The target is a CAT RNA binding domain-containing protein from Corynebacterium: MKIVRVLNNNVVLATRDDGGEVVLTGWGLGFGKKAGQPVDKSKVKQVFVPEHGRNVDNMGSLLASLDLDYVDLATNLVDGVAGALIPHPESATVIALADHIQMSIKGRA

The starting binder is a 124-residue nanobody (VHH): QVQLVESGGSLVQPGGSLRLSCAASGRTSSIVIMGWFRQAPGKEREFVAAINVVLDIPNYADSAKGRFTLSRDNTKNTVYLQMNSLKPDDTAVYYCAAMRFLLSSYRPGLFDYWGQGTQVTVSS

The site on the target combines strands (R16, V22, K45 to F48), helices (including K41, V78, D79, S91 and V94) and loops (including V44, H52 and P87 to E90). It mixes hydrophobic side chains with charged ones. Residues are numbered sequentially along each chain, not by an antibody scheme. Every structure and binding outcome here is computed rather than measured. Each trial modifies the current lead, which at first is the starting nanobody.

## Trial 1: positions 103 and 107

What does L103N/R107Y do in the binder's CDR3?

Prediction: Computed binding goes down, and the pair is dropped. L103 lies against target V78 and D79, while R107 hydrogen-bonds to the D79 backbone. The variant has no reliable placement, so either change could be responsible.

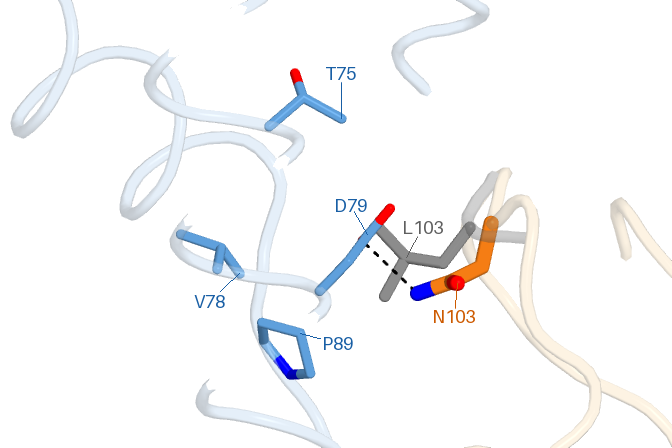
L103N near target V78 and D79, with the old side chain gray, the new one orange and target residues blue. Only one of the repeated predictions is pictured each time, with dashes for its possible hydrogen bonds; the text follows the consensus of the predictions, so the two can differ.

## Trial 2: position 107

What about R107H alone?

Prediction: Predicted affinity decreases, so arginine stays. The binding geometry becomes uncertain. Histidine is shorter and mostly uncharged, and probably cannot reproduce arginine's hydrogen bond to the target's D79 backbone.

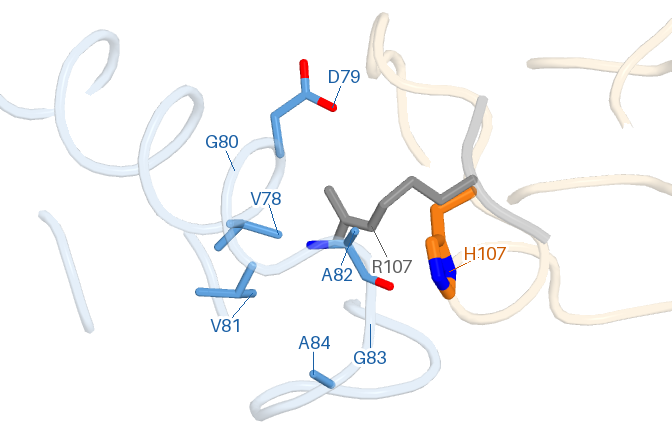
R107H beside target D79 and G80.

## Trial 3: position 101

How does F101W, a larger ring in CDR3, fare?

Prediction: Computed binding goes down, and F101 is retained. Phenylalanine nestles among target Q46, F48, E90, S91 and V94. Tryptophan yields no dependable pose, perhaps because its double ring fits that space poorly.

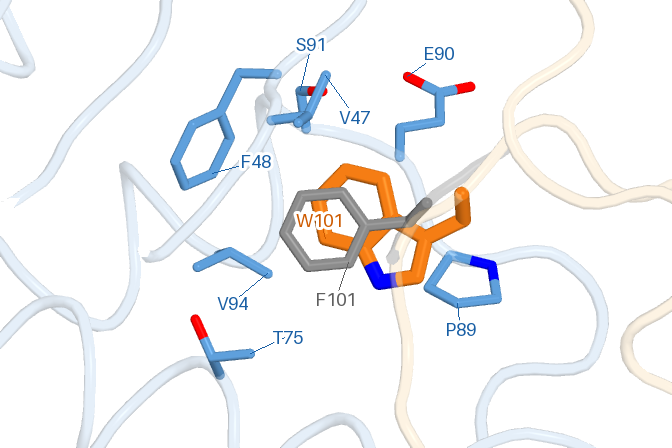
F101W among target F48, E90, S91 and V94.

## Trial 4: positions 55 and 112

What happens with L55V/D112T, in CDR2 and CDR3?

Prediction: Predicted affinity increases, making this the current lead. Leucine touched target V44 and V47; the shorter valine touches K41 and V44. Nearby, binder D56 gains a salt bridge to target K41, and binder V54 meets target M1. Threonine only grazes target H88, which aspartate had hydrogen-bonded. The new CDR2 contacts may offset that loss, but neither change is tested alone.

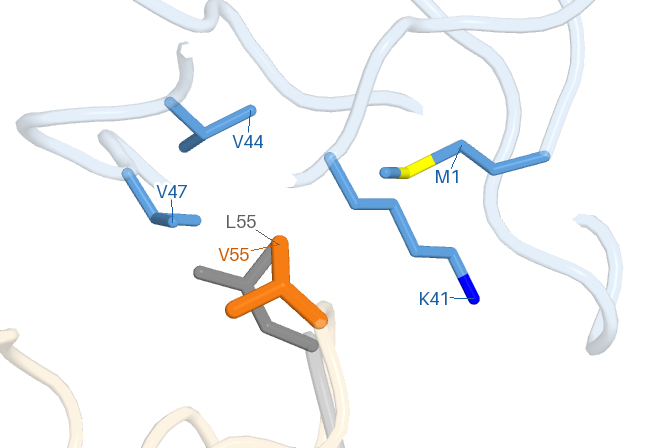
L55V near target K41, V44 and V47.

## Trial 5: positions 103 and 109

Where does L103S/G109D take CDR3?

Prediction: Computed binding goes down sharply, and the lead stands. L103 rests on target D79, while G109 skims target P87 and H88. The variant cannot be placed reliably. As in trial 1, a polar residue replaces L103, hinting that hydrophobic bulk matters there, though both trials include a second change.

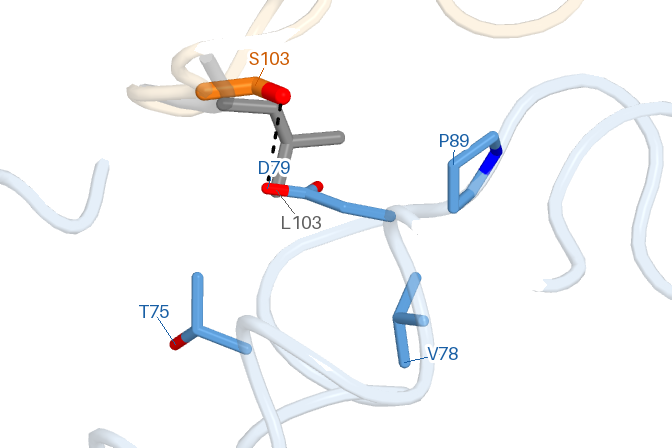
L103S near target V78 and D79.

## Trial 6: positions 27 and 112

What is the effect of R27Q/T112L, in CDR1 and CDR3?

Prediction: Predicted affinity decreases, and neither change is kept. Leucine sits more closely against target H88 than threonine did. However, R27 both touched and hydrogen-bonded target H52, which glutamine hardly reaches. That loss may outweigh the added packing.

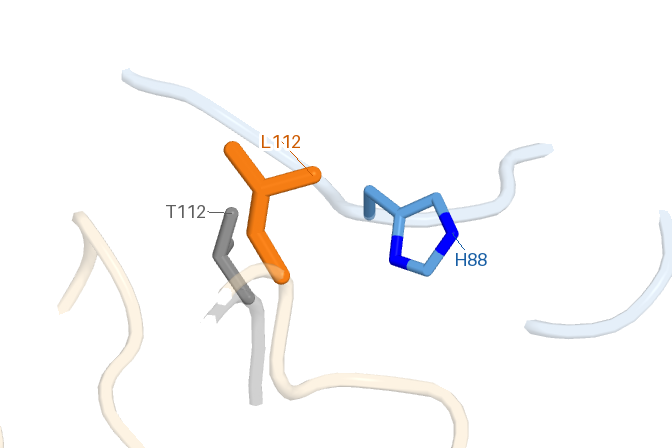
T112L beside target H88.

## Trial 7: position 31

How does CDR1 respond to I31H?

Prediction: Computed binding goes down, so I31 remains. Its backbone hydrogen-bonds to target R16, and the histidine variant has no trustworthy pose. Histidine offers the same backbone groups, so the contacts leave this unexplained; isoleucine may help shape the loop.

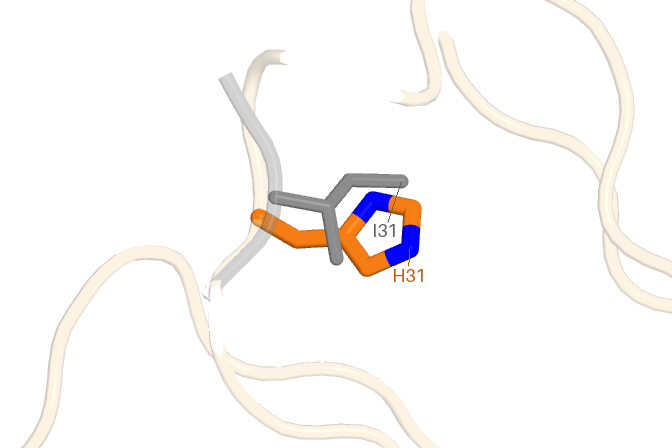
I31H, with no target residue close enough to be drawn.

## Trial 8: positions 28 and 52

What comes of T28N/N52V, in CDR1 and CDR2?

Prediction: A large decrease in predicted affinity rules out the pair. Binder T28 only brushes target R16, and binder N52 only brushes target V47. Such slight contacts do not explain why the variant lacks a convincing pose.

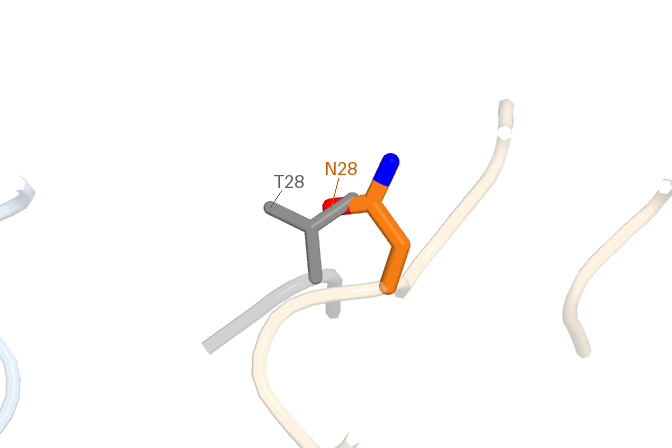
T28N, with no target residue near enough to show.

## Trial 9: positions 27 and 101

How does R27E/F101Y compare with the current lead?

Prediction: Computed binding goes down steeply, and both changes are discarded. Glutamate reverses the charge of the residue that bonds to target H52. Tyrosine adds a hydroxyl to the ring lying against target F48, E90, S91 and V94. Either could disrupt the fit, and the modelled placement is too uncertain to say which.

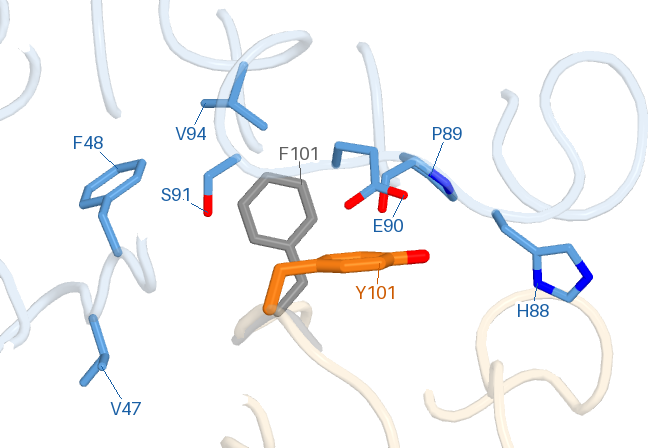
F101Y among target F48, E90, S91 and V94.

## Trial 10: positions 55 and 109

What does V55L/G109E do in CDR2 and CDR3?

Prediction: Predicted affinity increases greatly, and this becomes the current lead, still carrying T112. The restored leucine trades packing on target K41 for V47 and keeps V44, a natural hydrophobic match. E109 settles against target G83, whereas glycine had only skimmed P87 and H88. Binder V32 regains target V49, although binder D56 loses its salt bridge to K41. The gain belongs to the pair.

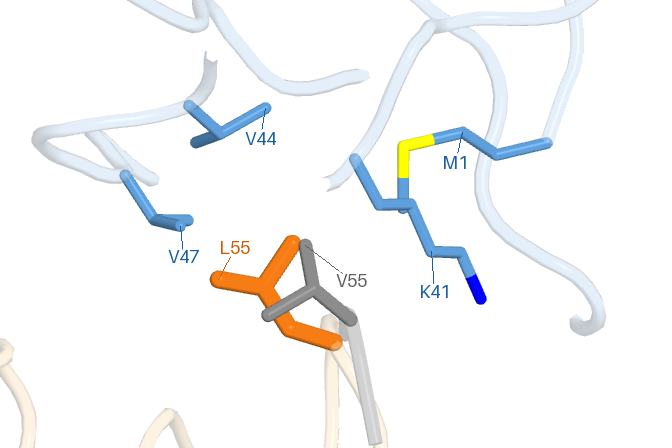
V55L near target K41, V44 and V47.

## Trial 11: positions 100 and 107

What if two CDR3 arginines change, in R100Y/R107L?

Prediction: Computed binding goes down a long way, so both arginines stay. R100 forms a salt bridge with target E90, and R107 hydrogen-bonds to the backbone of target D79 and G80. No reliable pose emerges, plausibly because tyrosine has no positive charge and leucine's side chain cannot donate hydrogen bonds.

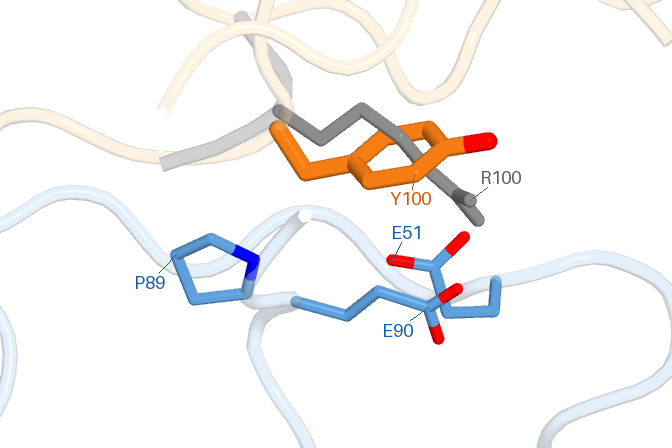
R100Y near target P89 and E90.

## Trial 12: position 101

What does a small acidic residue do, in F101D?

Prediction: Predicted affinity decreases, and the lead is unchanged. Aspartate gives up the ring's packing on target Q46, F48, E90, S91 and V94, and barely reaches V47. Binder R100 also loses its salt bridge to E90, despite new contacts in CDR1 and CDR2. With trial 3, this suggests that phenylalanine's particular size and hydrophobicity suit the spot.

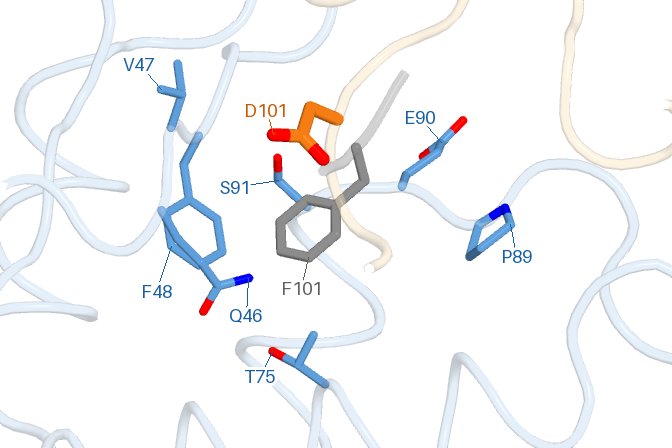
F101D near target V47, F48 and E90.

## Trial 13: positions 55 and 102

How does L55G/L102R play out in CDR2 and CDR3?

Prediction: Computed binding goes down markedly, and the pair is set aside. Arginine keeps the backbone hydrogen bond from position 102 to target Q46 and adds bonds to the backbone of target V44 and K45. Glycine, though, has no side chain to cover V44 and V47, and binder L103 slips off target V78. The lost hydrophobic contact may cost more than the new bonds provide.

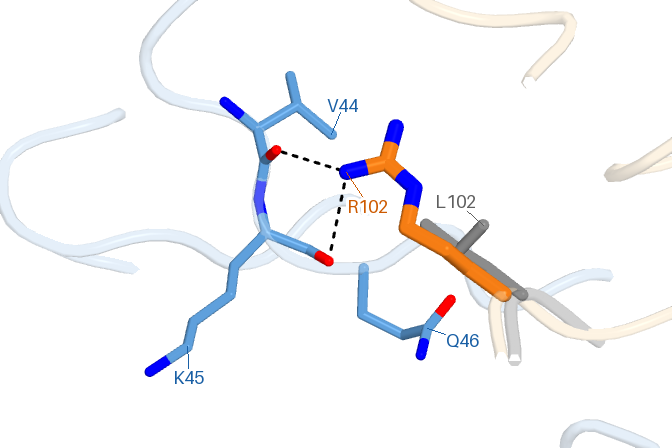
L102R beside target V44, K45 and Q46.

## Trial 14: positions 27 and 110

What follows from R27L/L110I, in CDR1 and CDR3?

Prediction: Predicted affinity decreases, so neither is carried forward. L27 still touches target H52 but cannot make arginine's hydrogen bond. I110 keeps target P89 but loses A82, which leucine also reached. Either loss could matter, even though binder F111 gains a backbone hydrogen bond to target H88.

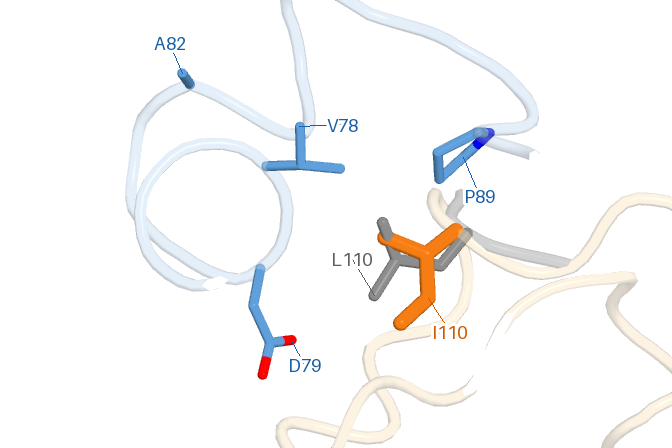
L110I near target A82 and P89.

## Trial 15: position 102

What about the unbranched side chain of L102M?

Prediction: Computed binding goes up, and M102 joins the current lead. Methionine preserves the backbone hydrogen bond to target Q46 but loses leucine's packing there, so its own contacts do not explain the gain. Binder R100 adds a hydrogen bond to the backbone of target H88, suggesting that the flexible side chain lets CDR3 settle differently.

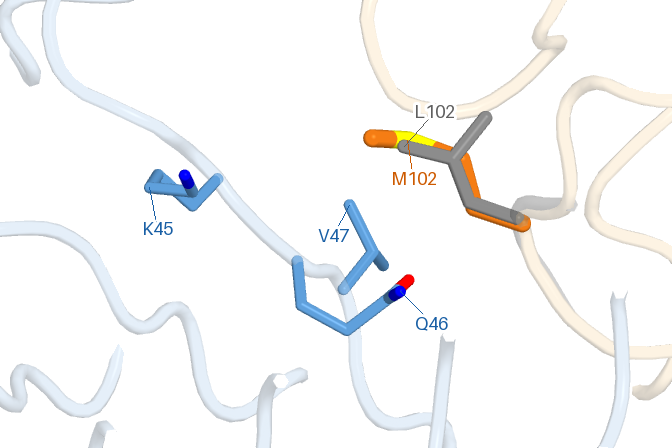
L102M beside target K45, Q46 and V47.

## Trial 16: positions 100 and 107

How does the binder take R100S/R107M?

Prediction: Predicted affinity decreases sharply, and the lead holds. Serine loses R100's links to target E90 and H88, only grazing V49. Methionine makes no lasting contact where R107 bonded to target D79 and G80, and binder F101 loses touch with E90. As in trial 11, removing both arginines appears costly.

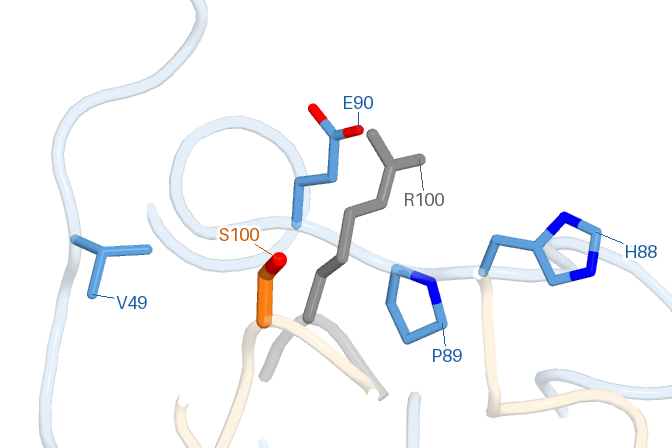
R100S near target V49, H88 and E90.

## Trial 17: positions 54 and 55

What happens when V54A/L55F shifts bulk along CDR2?

Prediction: Computed binding goes down heavily, so V54 and L55 stay. Alanine loosens valine's contact with target V47. Phenylalanine touches target M1 and K41 as well as V44 and V47, but the backbone hydrogen bond from position 55 to K41 disappears. Binder V32 also loses target V49, and R100 its bond to H88. Touching more residues need not mean a better fit.

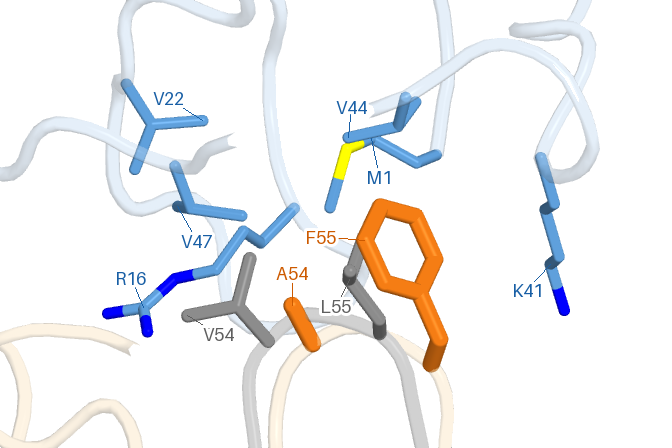
V54A and L55F near target M1, K41, V44 and V47.

## Trial 18: position 109

What does E109A do in CDR3?

Prediction: Predicted affinity is essentially unchanged, and E109 is kept. In this lead, glutamate only skims target P87 and H88, as does alanine. Binder V54 gains contact with target R16, while R100 loses its bond to H88. Glutamate's charge therefore seems dispensable, despite arriving with the gain in trial 10.

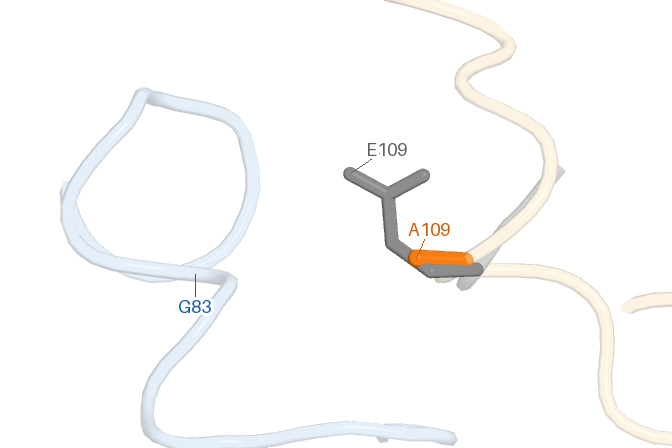
E109A beside target G83.

## What this target wants

The best design comes from trial 15 and carries L102M/G109E/D112T, with a confidently modelled interface and much higher predicted affinity than the start: QVQLVESGGSLVQPGGSLRLSCAASGRTSSIVIMGWFRQAPGKEREFVAAINVVLDIPNYADSAKGRFTLSRDNTKNTVYLQMNSLKPDDTAVYYCAAMRFMLSSYRPELFTYWGQGTQVTVSS

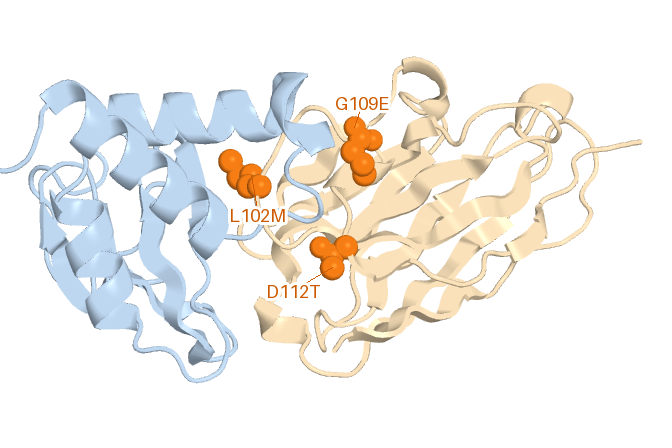
The final complex, with the target pale blue, the binder pale orange and side chains that differ from the start as orange spheres.

The predictions favor an interface centered on the binder's CDR3. Position 101 prefers phenylalanine against target F48 and V94, over either tryptophan or aspartate. Arginines at 100 and 107 suit target E90 and the D79/G80 backbone. S104 and S105 also hydrogen-bond to D79, though they were never varied. Methionine is preferred to leucine at 102, while 109 accepts glutamate or alanine.

Evidence from paired changes favors binder L103 against target V78, L110 against P89, and the medium-sized hydrophobic V54 and L55 over the V44/V47 patch. It also supports R27 beside target H52 and T112 beside H88.

The predictions argue against removing the CDR3 arginines, making 103 polar, stripping or greatly enlarging the side chain at 55, and putting histidine at 31. New contacts offer little predicted benefit when they come at the expense of these features.